# Reshaping a nanobody against a DUF5067 domain-containing protein

The starting design is a nanobody that lies across the strands of a DUF5067 domain-containing protein from Eubacteriales, using CDR2, CDR3 and part of its framework.

Target sequence: MVPGVDTGYDATGEEVYRNNGLRIVAKTILEDSSEYSSDMYVLMLAENTSGRTLTIDDTYDSLSVNGYMTDYSFYSAELADGESAALEIRLQESSLEENQIASVSDISEIEVGFEIKADRDIIDEPTVLIQFDS

Starting nanobody: ELQLVESGGGLVQAGGSLTVSCAASGFTFSDGSTGWSRQAPGKERELVAYIFRGGITYYEDTVKGRFTISRDNAKNTLYLQMNSLKPEDTAMYYCARYDIGETSRSYWGQGTQVTVSG

Co-folded model of the target and the binder:
């Protein structure tokens, strides 16, 4: 059974952040093509080699697609030293439609802010840029 | 207490098949996104396959068409069916789980070794 088959546009493992012993790679962006949803999902991989536990949070309302602020959801991730984890950003269909984005191929870039924390202290607040060739 | 236990690894000939499993206790797989990663000796850990909360699947290019990720919500178990195995697939395989409440944490087990000979 293959509901919501991935027909996405691959970002092919582009590194978008490397600092503080944390590496983040954008893996792909996929559209949910099921009859229940047309939300889009950005999948990233984070790898923590810092020697300590890191938490990755998004910066509030920081995401844009093609320069337009876009509604999204993100779940914070906590990574012990040596762990890798998937990061997931869900782009809401209604917000994409308001900005005239109908498919993954319409997306040229995504920009999003993160807060990187160690022991509750923010150690970095990067803006991550994901660019797509179309 | 949250626990992930991988099993089903072993030695298999190139071209063969193997299924690895990940049993969860203390949480349910259906509440979030889960996936499989692997780490070969001397290599970085890499994502292999992933199921998003909505059921969409993602596969790394090196395994597309050969590997299938699935979950059985009734048994609270995640599977990775591996076909057409190659020596390059030799690695420790780990399952991971995200999303508990409002803040996700990555959880992973001890891993299960898959060794492909030939």
């Amino acid at each position: 059974m293959v509901p919501g088959v991935d027909t996405g546009y691959d970002a092919t493992g582009e590194e978008v952040y490397r600092n503080n012993g944390l590496r983040i790679v954008a893996k792909t962006i996929l559209e949910d093509s099921s009859e229940y949803s047309s939300d889009m999902y950005v999948l990233m991989l984070a790898e923590n080699t810092s020697g300590r536990t890191l938490t990755i949070d998004d910066t509030y309302d920081s995401l844009s697609v093609n320069g337009y602020m876009t509604d999204y959801s993100f779940y914070s991730a906590e990574l012990a030293d040596g762990e890798s984890a998937a990061l997931e950003i869900r782009l809401q269909e209604s917000s994409l439609e308001e900005n005239q984005i109908a498919s993954v191929s319409d997306i040229s870039e995504i920009e999003v802010g993160f807060e990187i924390k160690a022991d509750r202290d923010i150690i970095d607040e990067p803006t991550v840029l994901i660019q797509f060739d179309s | 207490e949250l626990q992930l236990v991988e099993s089903g690894g072993g030695l298999v000939q190139a071209g063969g098949s193997l299924t690895v499993s990940c049993a969860a206790s203390g949480f349910t797989f259906s509440d979030g996104s889960t996936g499989w990663s692997r780490q070969a000796p001397g290599k970085e850990r890499e994502l292999v396959a992933y199921i998003f909360r909505g059921g969409i699947t993602y596969y790394e290019d090196t395994v597309k068409g050969r590997f299938t990720i699935s979950r059985d919500n009734a048994k609270n178990t995640l599977y990775l069916q591996m076909n057409s195995l190659k020596p390059e697939d030799t690695a420790m395989y780990y399952c991971a789980r995200y999303d508990i409440g409002e803040t996700s944490r990555s959880y992973w087990g001890q891993g299960t070794q898959v060794t492909v000979s030939g």

Numbering is sequential along each chain, not by an antibody scheme. In CDR2, Tyr50, Phe52 and Tyr58 cover a hydrophobic patch formed by target Leu30, Tyr41, Leu43 and Ala86. At its edge, target Glu88 accepts hydrogen bonds from the binder's Ser33 and Tyr50. CDR3 runs past target Tyr75, Ser76 and Glu78. All structures and binding effects here are computational estimates, and none has been tested experimentally.

## Trial 1: Tyr50 to Ile, Asp99 to Val

Mutating the binder's Tyr50 to Ile and Asp99 to Val decreases predicted affinity. Ile50 still reaches target Leu43 but gives up Ala86 and the hydrogen bond to Glu88. Val99 gains contact with target Tyr75, apparently too little to compensate. The starting design remains the running best.

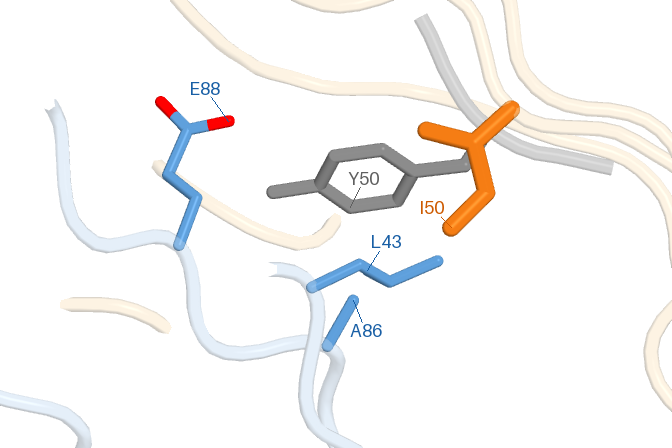
Tyr50 to Ile, with the old side chain gray, the new one orange, and target Leu43, Ala86 and Glu88 blue. In every panel, a dashed line is a polar contact in that particular model; only those that persist from model to model count as bonds in the text.

## Trial 2: Ile100 to Tyr, Ser104 to Arg

With Ile100 to Tyr and Ser104 to Arg, predicted affinity increases. Ile100 had no consistent partner, whereas the tyrosine lies against target Tyr75 and Glu88, plausibly burying more surface. The binder shifts, and the backbone hydrogen bond at position 104 moves from target Ser76 to Glu78. Both mutations are carried forward.

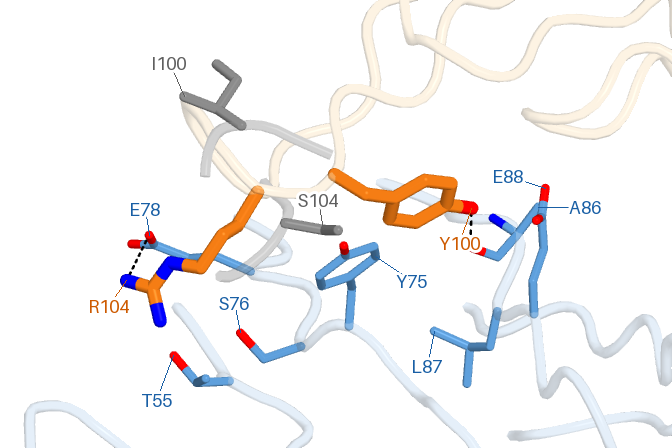
Ile100 to Tyr and Ser104 to Arg beside target Tyr75, Ser76, Glu78 and Glu88.

## Trial 3: Tyr50 to Met, Phe52 to Met

Predicted affinity decreases when Tyr50 and Phe52 both become Met. The methionines reach the same target residues, but the hydrogen bond from position 50 to target Glu88 disappears. Flexible chains may also cover this patch less well than rigid rings.

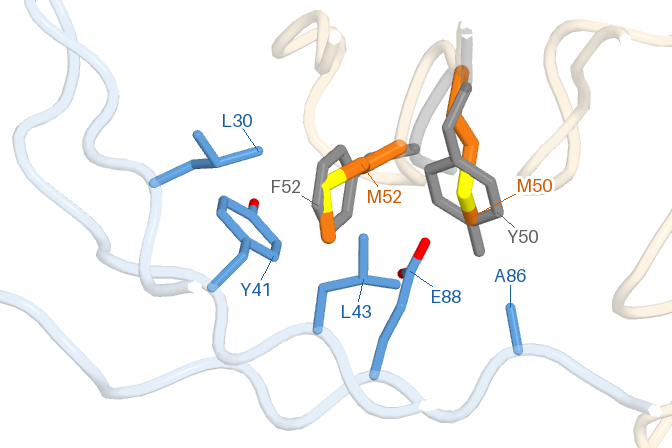
Tyr50 to Met and Phe52 to Met over target Leu30, Tyr41, Leu43 and Glu88.

## Trial 4: Tyr50 to Ile, Ser106 to Asn

Tyr50 to Ile with Ser106 to Asn decreases predicted affinity sharply. Ile50 again keeps only target Leu43. Ser106 had hydrogen-bonded to the backbone of target Ser84 and rested on Ala85, which the asparagine merely grazes. Arg104 also loses its hold, suggesting that CDR2 and CDR3 loosen together.

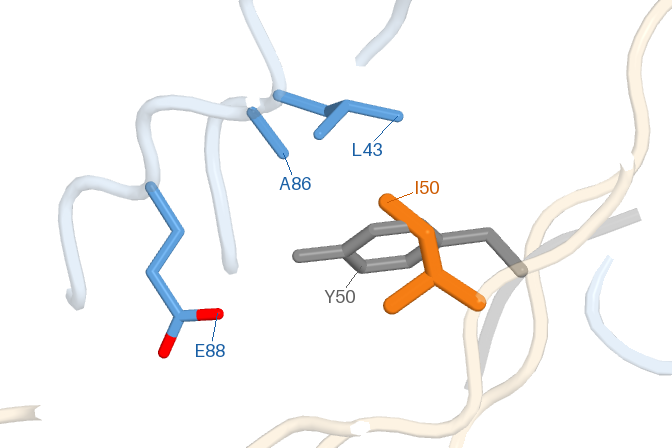
Tyr50 to Ile near target Leu43, Ala86 and Glu88.

## Trial 5: Ile56 to Leu, Tyr100 to Lys

Ile56 to Leu and Tyr100 to Lys leave predicted affinity about the same. Position 56 extends its contact from target Asp32 to Leu30 and Glu31 as well, while position 100 lets go of target Tyr75 and Glu88. Gain and loss may cancel, and neither mutation is kept.

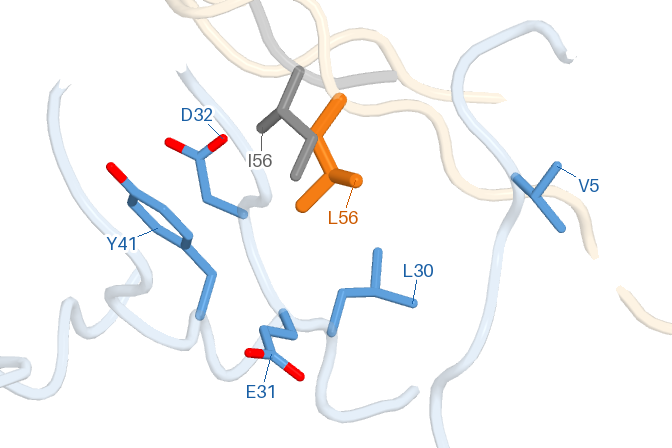
Ile56 to Leu beside target Leu30, Glu31 and Asp32.

## Trial 6: Tyr100 to Lys, Arg104 to Tyr

Combining Tyr100 to Lys with Arg104 to Tyr decreases predicted affinity. Tyr104 lies against target Tyr75 and Ala77 and adds backbone pairing with Ser76. Lys100, despite its positive charge, loses contact with target Glu88, which may outweigh those gains.

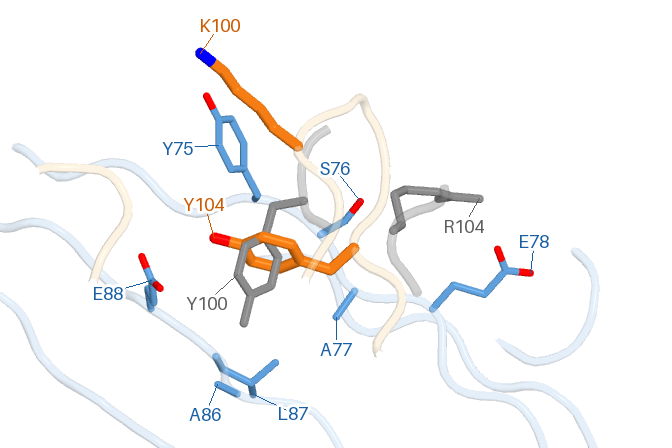
Tyr100 to Lys and Arg104 to Tyr with target Tyr75, Ser76, Ala77 and Glu88.

## Trial 7: Thr103 to Met, Ser106 to Arg

A large decrease in predicted affinity follows Thr103 to Met and Ser106 to Arg. The variant cannot be placed reliably, so its contacts are unknown. Thr103 only skimmed target Glu78, but Ser106 sat against target Ser84 and Ala85, where arginine may be too bulky.

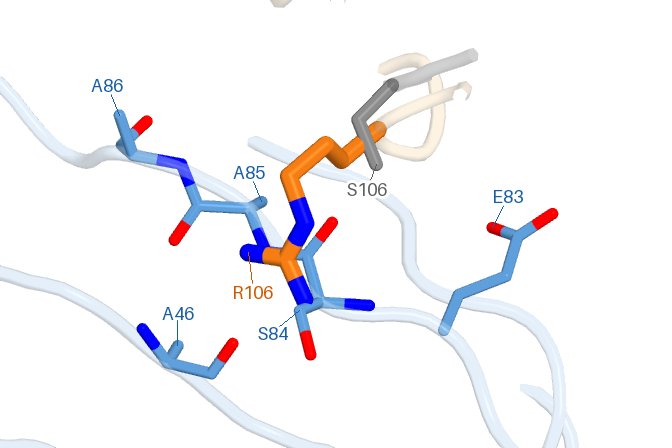
Ser106 to Arg, laid onto the earlier design's pose, near target Glu83, Ser84 and Ala85.

## Trial 8: Tyr58 to Thr, Tyr100 to Thr

Changing both Tyr58 and Tyr100 to Thr greatly decreases predicted affinity, and no dependable binding mode emerges. Tyr58 had covered target Thr28, Leu30 and Leu43, while Tyr100 met target Tyr75 and Glu88. Threonine is probably too short to span such surfaces, though the two effects cannot be separated.

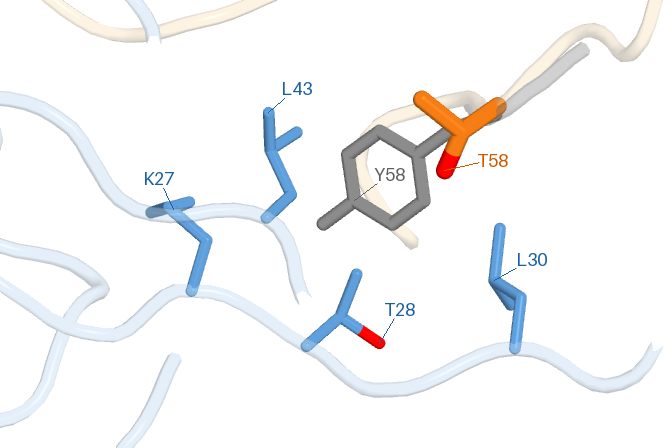
Tyr58 to Thr, superposed on the earlier design's pose, near target Thr28, Leu30 and Leu43.

## Trial 9: Ile56 to Ser, Thr57 to Ala, Ser106 to Glu

Predicted affinity increases with Ile56 to Ser, Thr57 to Ala and Ser106 to Glu. Where isoleucine simply leaned on target Asp32, Ser56 hydrogen-bonds to it through both side chain and backbone, and also to the backbone of target Glu31. In the shifted pose, the backbones of binder Gly54 and Gly55 bond to the same aspartate.

Such a cradle of donors suits a carboxylate and is the likeliest explanation, since position 57 stays peripheral and Glu106 gives up the bond to target Ser84. All three mutations enter the running best.

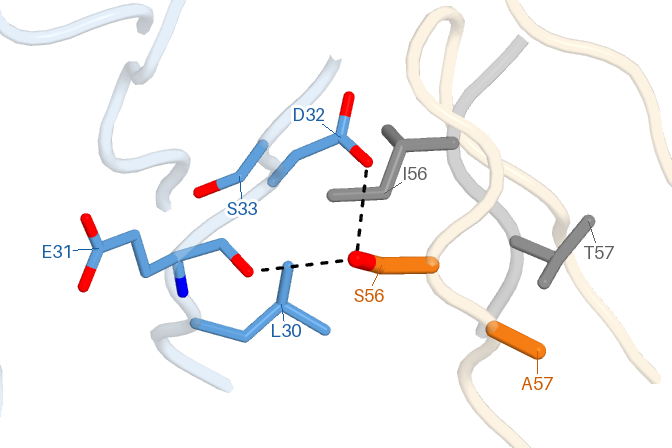
Ile56 to Ser and Thr57 to Ala beside target Leu30, Glu31 and Asp32.

## Trial 10: Ser33 to Asp, Phe52 to Gln, Thr103 to Val

Ser33 to Asp, Phe52 to Gln and Thr103 to Val together decrease predicted affinity steeply. Asp33 replaces a hydrogen bond to target Glu88 with a probably repulsive negative charge. Gln52 bonds to that glutamate but abandons target Leu30 and Leu43, and Val103 loses target Ala77. The backbone cradle around target Asp32 also opens.

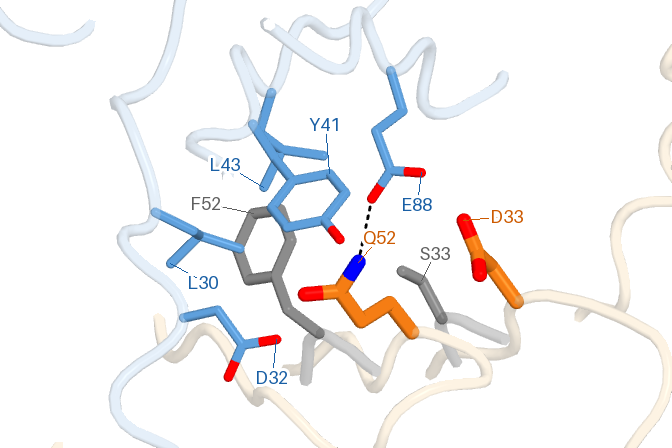
Ser33 to Asp and Phe52 to Gln with target Leu30, Tyr41, Leu43 and Glu88.

## Trial 11: Phe29 to Asp, Arg105 to Tyr

After Phe29 to Asp and Arg105 to Tyr, predicted affinity is essentially unchanged. Position 29 has no lasting target contact in either form. Salt bridges vanish between position 105 and target Glu78 and between Arg104 and target Glu88, so they seem dispensable. The running best stands.

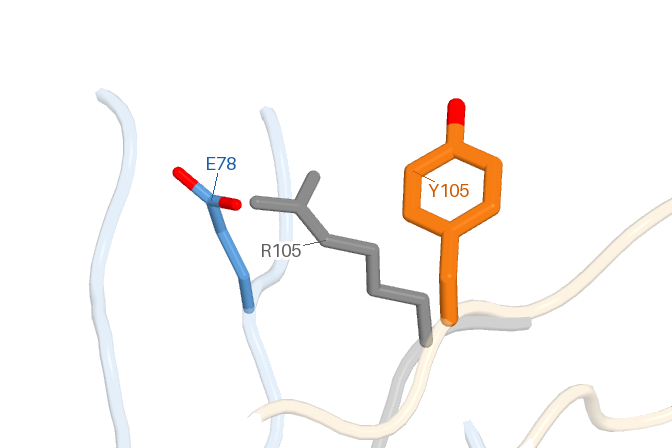
Arg105 to Tyr and target Glu78.

## Trial 12: Tyr50 to Ile, Ala57 to Trp, Thr103 to His

Tyr50 to Ile, Ala57 to Trp and Thr103 to His produce a large decrease in predicted affinity. Trp57 finds new contact with target Pro3 and Gly4, but His103 withdraws from target Ala77 and Glu78. Ile50 once more forfeits target Ala86 and Glu88, a recurring loss that points to the tyrosine's importance.

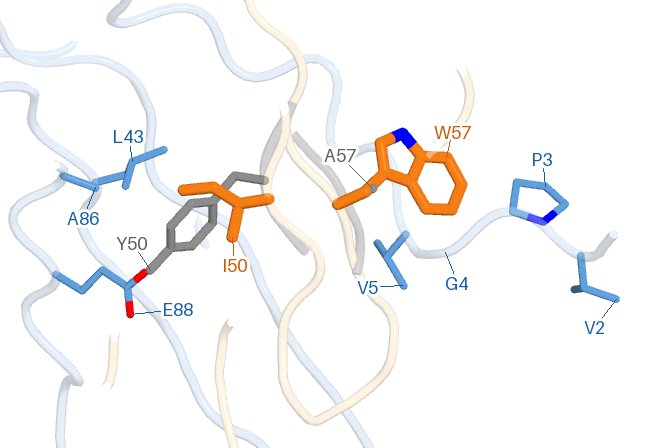
Tyr50 to Ile and Ala57 to Trp with target Pro3, Gly4, Leu43 and Glu88.

## Trial 13: Gly54 to Arg, Ser56 to Asp, Arg105 to Asn

With Gly54 to Arg, Ser56 to Asp and Arg105 to Asn, predicted affinity decreases greatly. The binder's placement is uncertain, so only the old contacts guide us. Asp56 would set a negative charge against target Asp32, and Arg54 may distort the glycine turn that cradles it. Asn105 cannot keep the salt bridge to target Glu78.

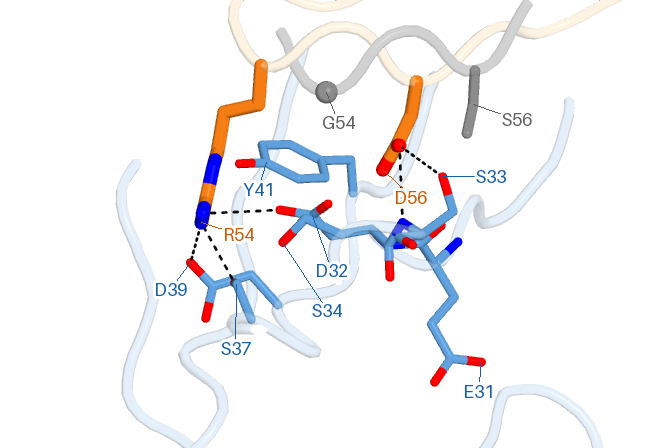
Gly54 to Arg and Ser56 to Asp with target Glu31, Asp32 and Ser33.

## Trial 14: Ser33 to Lys, Tyr98 to Trp, Gly101 to Trp

Predicted affinity decreases sharply on changing Ser33 to Lys, Tyr98 to Trp and Gly101 to Trp, and the modelled complex is unreliable. The original residues respectively bonded to target Glu88, rested on Ala86 and brushed Tyr75. Each replacement is larger, so crowding may override any attraction between lysine and glutamate.

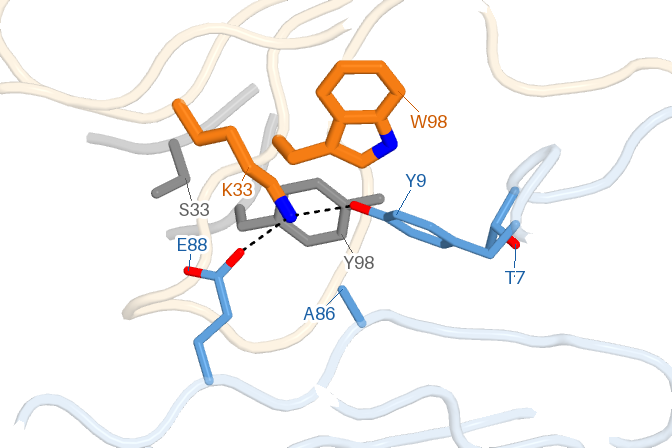
Ser33 to Lys and Tyr98 to Trp with target Ala86 and Glu88.

## Trial 15: Arg53 to Ala, Glu102 to Thr

Arg53 to Ala with Glu102 to Thr decreases predicted affinity. Both original residues make only glancing contact, Arg53 with target Asp32 and Glu102 with target Tyr75 and Ser76. The effect may be indirect: the binder moves, and although Ser56 gains bonds to target Ser33, the CDR2 glycines release target Asp32.

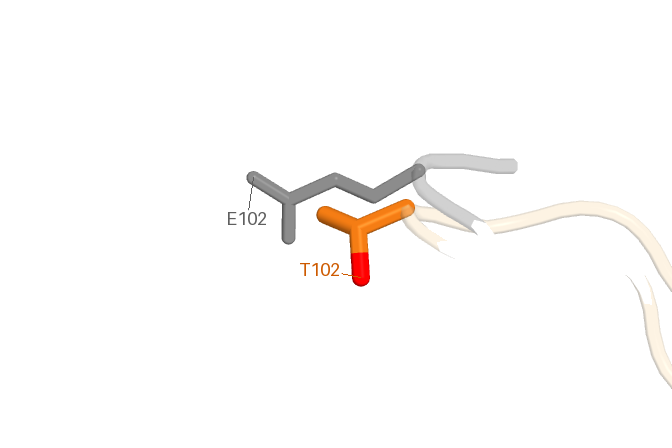
Glu102 to Thr, with no target residue near enough to draw.

## Trial 16: Ser56 to Leu, Tyr98 to Phe, Glu102 to Asp

Mutating Ser56 to Leu, Tyr98 to Phe and Glu102 to Asp strongly decreases predicted affinity. Phe98 keeps target Ala86, and position 102 stays marginal. Leu56 touches target Leu30, Asp32 and Tyr41, but the hydrogen bonds from binder positions 54 to 56 are gone. Hydrophobic contact seems a poor substitute for that network.

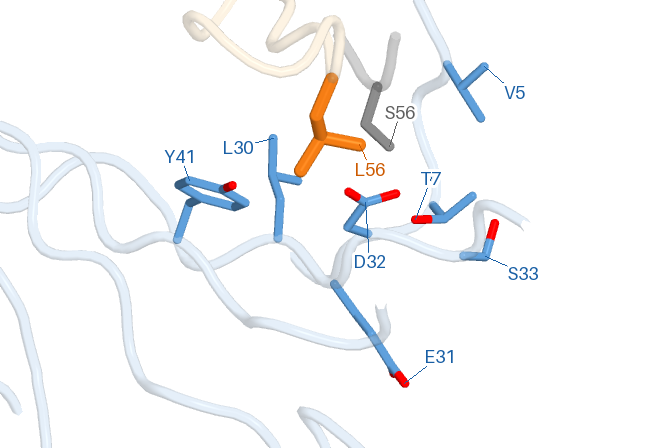
Ser56 to Leu beside target Leu30, Asp32 and Tyr41.

## Trial 17: Thr34 to Trp, Arg105 to Tyr

Thr34 to Trp with Arg105 to Tyr increases predicted affinity, and both are kept. The contacts do not explain this: neither new residue engages the target consistently, and the salt bridge to target Glu78 is lost. Since Tyr105 also appeared in the neutral trial 11, Trp34 may be helping, perhaps by supporting the loops from within.

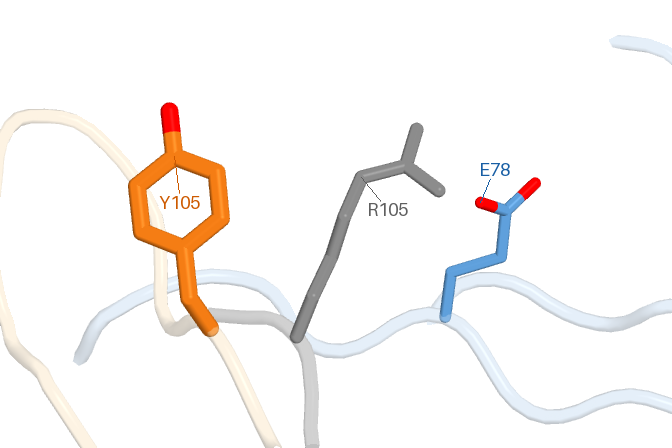
Arg105 to Tyr shown with target Glu78.

## Trial 18: Phe52 to Ile, Glu102 to Lys

Predicted affinity decreases with Phe52 to Ile and Glu102 to Lys. Position 102 only grazes target Tyr75 either way. Ile52 retains target Leu30 and Tyr41 but loses Asp32, Leu43 and Glu88. The binder shifts and its backbone bonds to target Asp32 break, suggesting that the ring helps position the CDR2 turn.

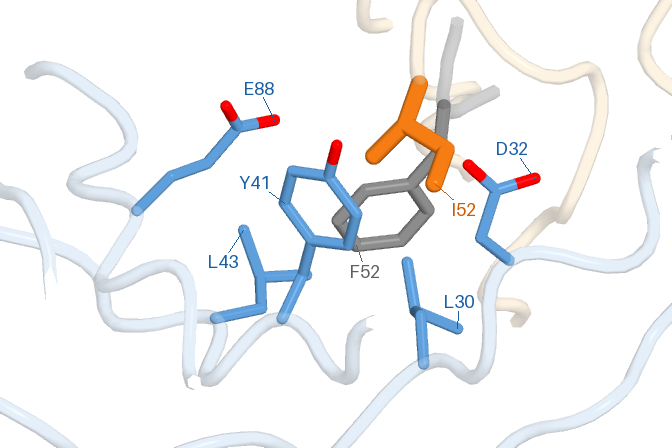
Phe52 to Ile among target Leu30, Asp32, Tyr41, Leu43 and Glu88.

## The resulting design

The overall best comes from trial 17, with predicted affinity far above the start and a confidently modelled interface. It carries Thr34 to Trp, Ile56 to Ser, Thr57 to Ala, Ile100 to Tyr, Ser104 to Arg, Arg105 to Tyr and Ser106 to Glu.

Final nanobody: ELQLVESGGGLVQAGGSLTVSCAASGFTFSDGSWGWSRQAPGKERELVAYIFRGGSAYYEDTVKGRFTISRDNAKNTLYLQMNSLKPEDTAMYYCARYDYGETRYEYWGQGTQVTVSG

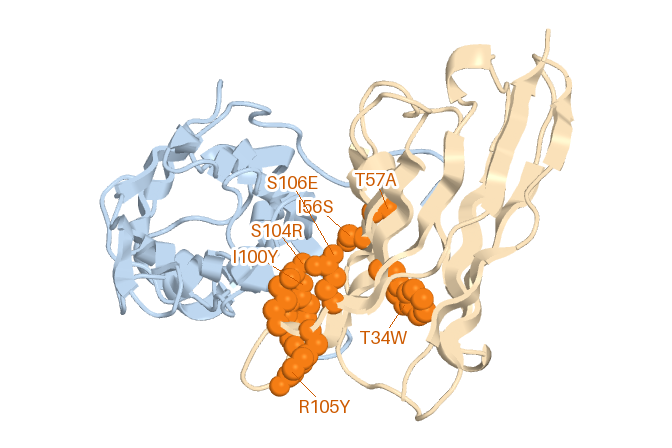
The whole final complex, with the target pale blue, the binder pale orange and side chains that differ from the start as orange spheres.

## What this target wants from a binder

The predictions favor aromatic rings at binder positions 50, 52 and 58, covering the patch around target Leu30 and Leu43. They also favor neutral hydrogen-bond donors for the acids on either side. Target Glu88 takes hydroxyls from binder Ser33, Tyr50 and Tyr100, while target Asp32 sits in the binder's small, polar turn of Gly54, Gly55 and Ser56. In CDR3, Tyr100 and Arg104 lie against target Tyr75, with the Arg104 backbone paired to target Ser76. Trp34 with Tyr105 is favored for reasons the contacts leave open.

Because mutations came in groups, individual roles remain inferences. Still, the predictions argue against trading the CDR2 rings for smaller or more flexible side chains, placing acids at positions 33 or 56, crowding positions 33 or 106, or disturbing the CDR2 turn. Although this surface is acidic, adding positive charge is no dependable route to higher predicted affinity.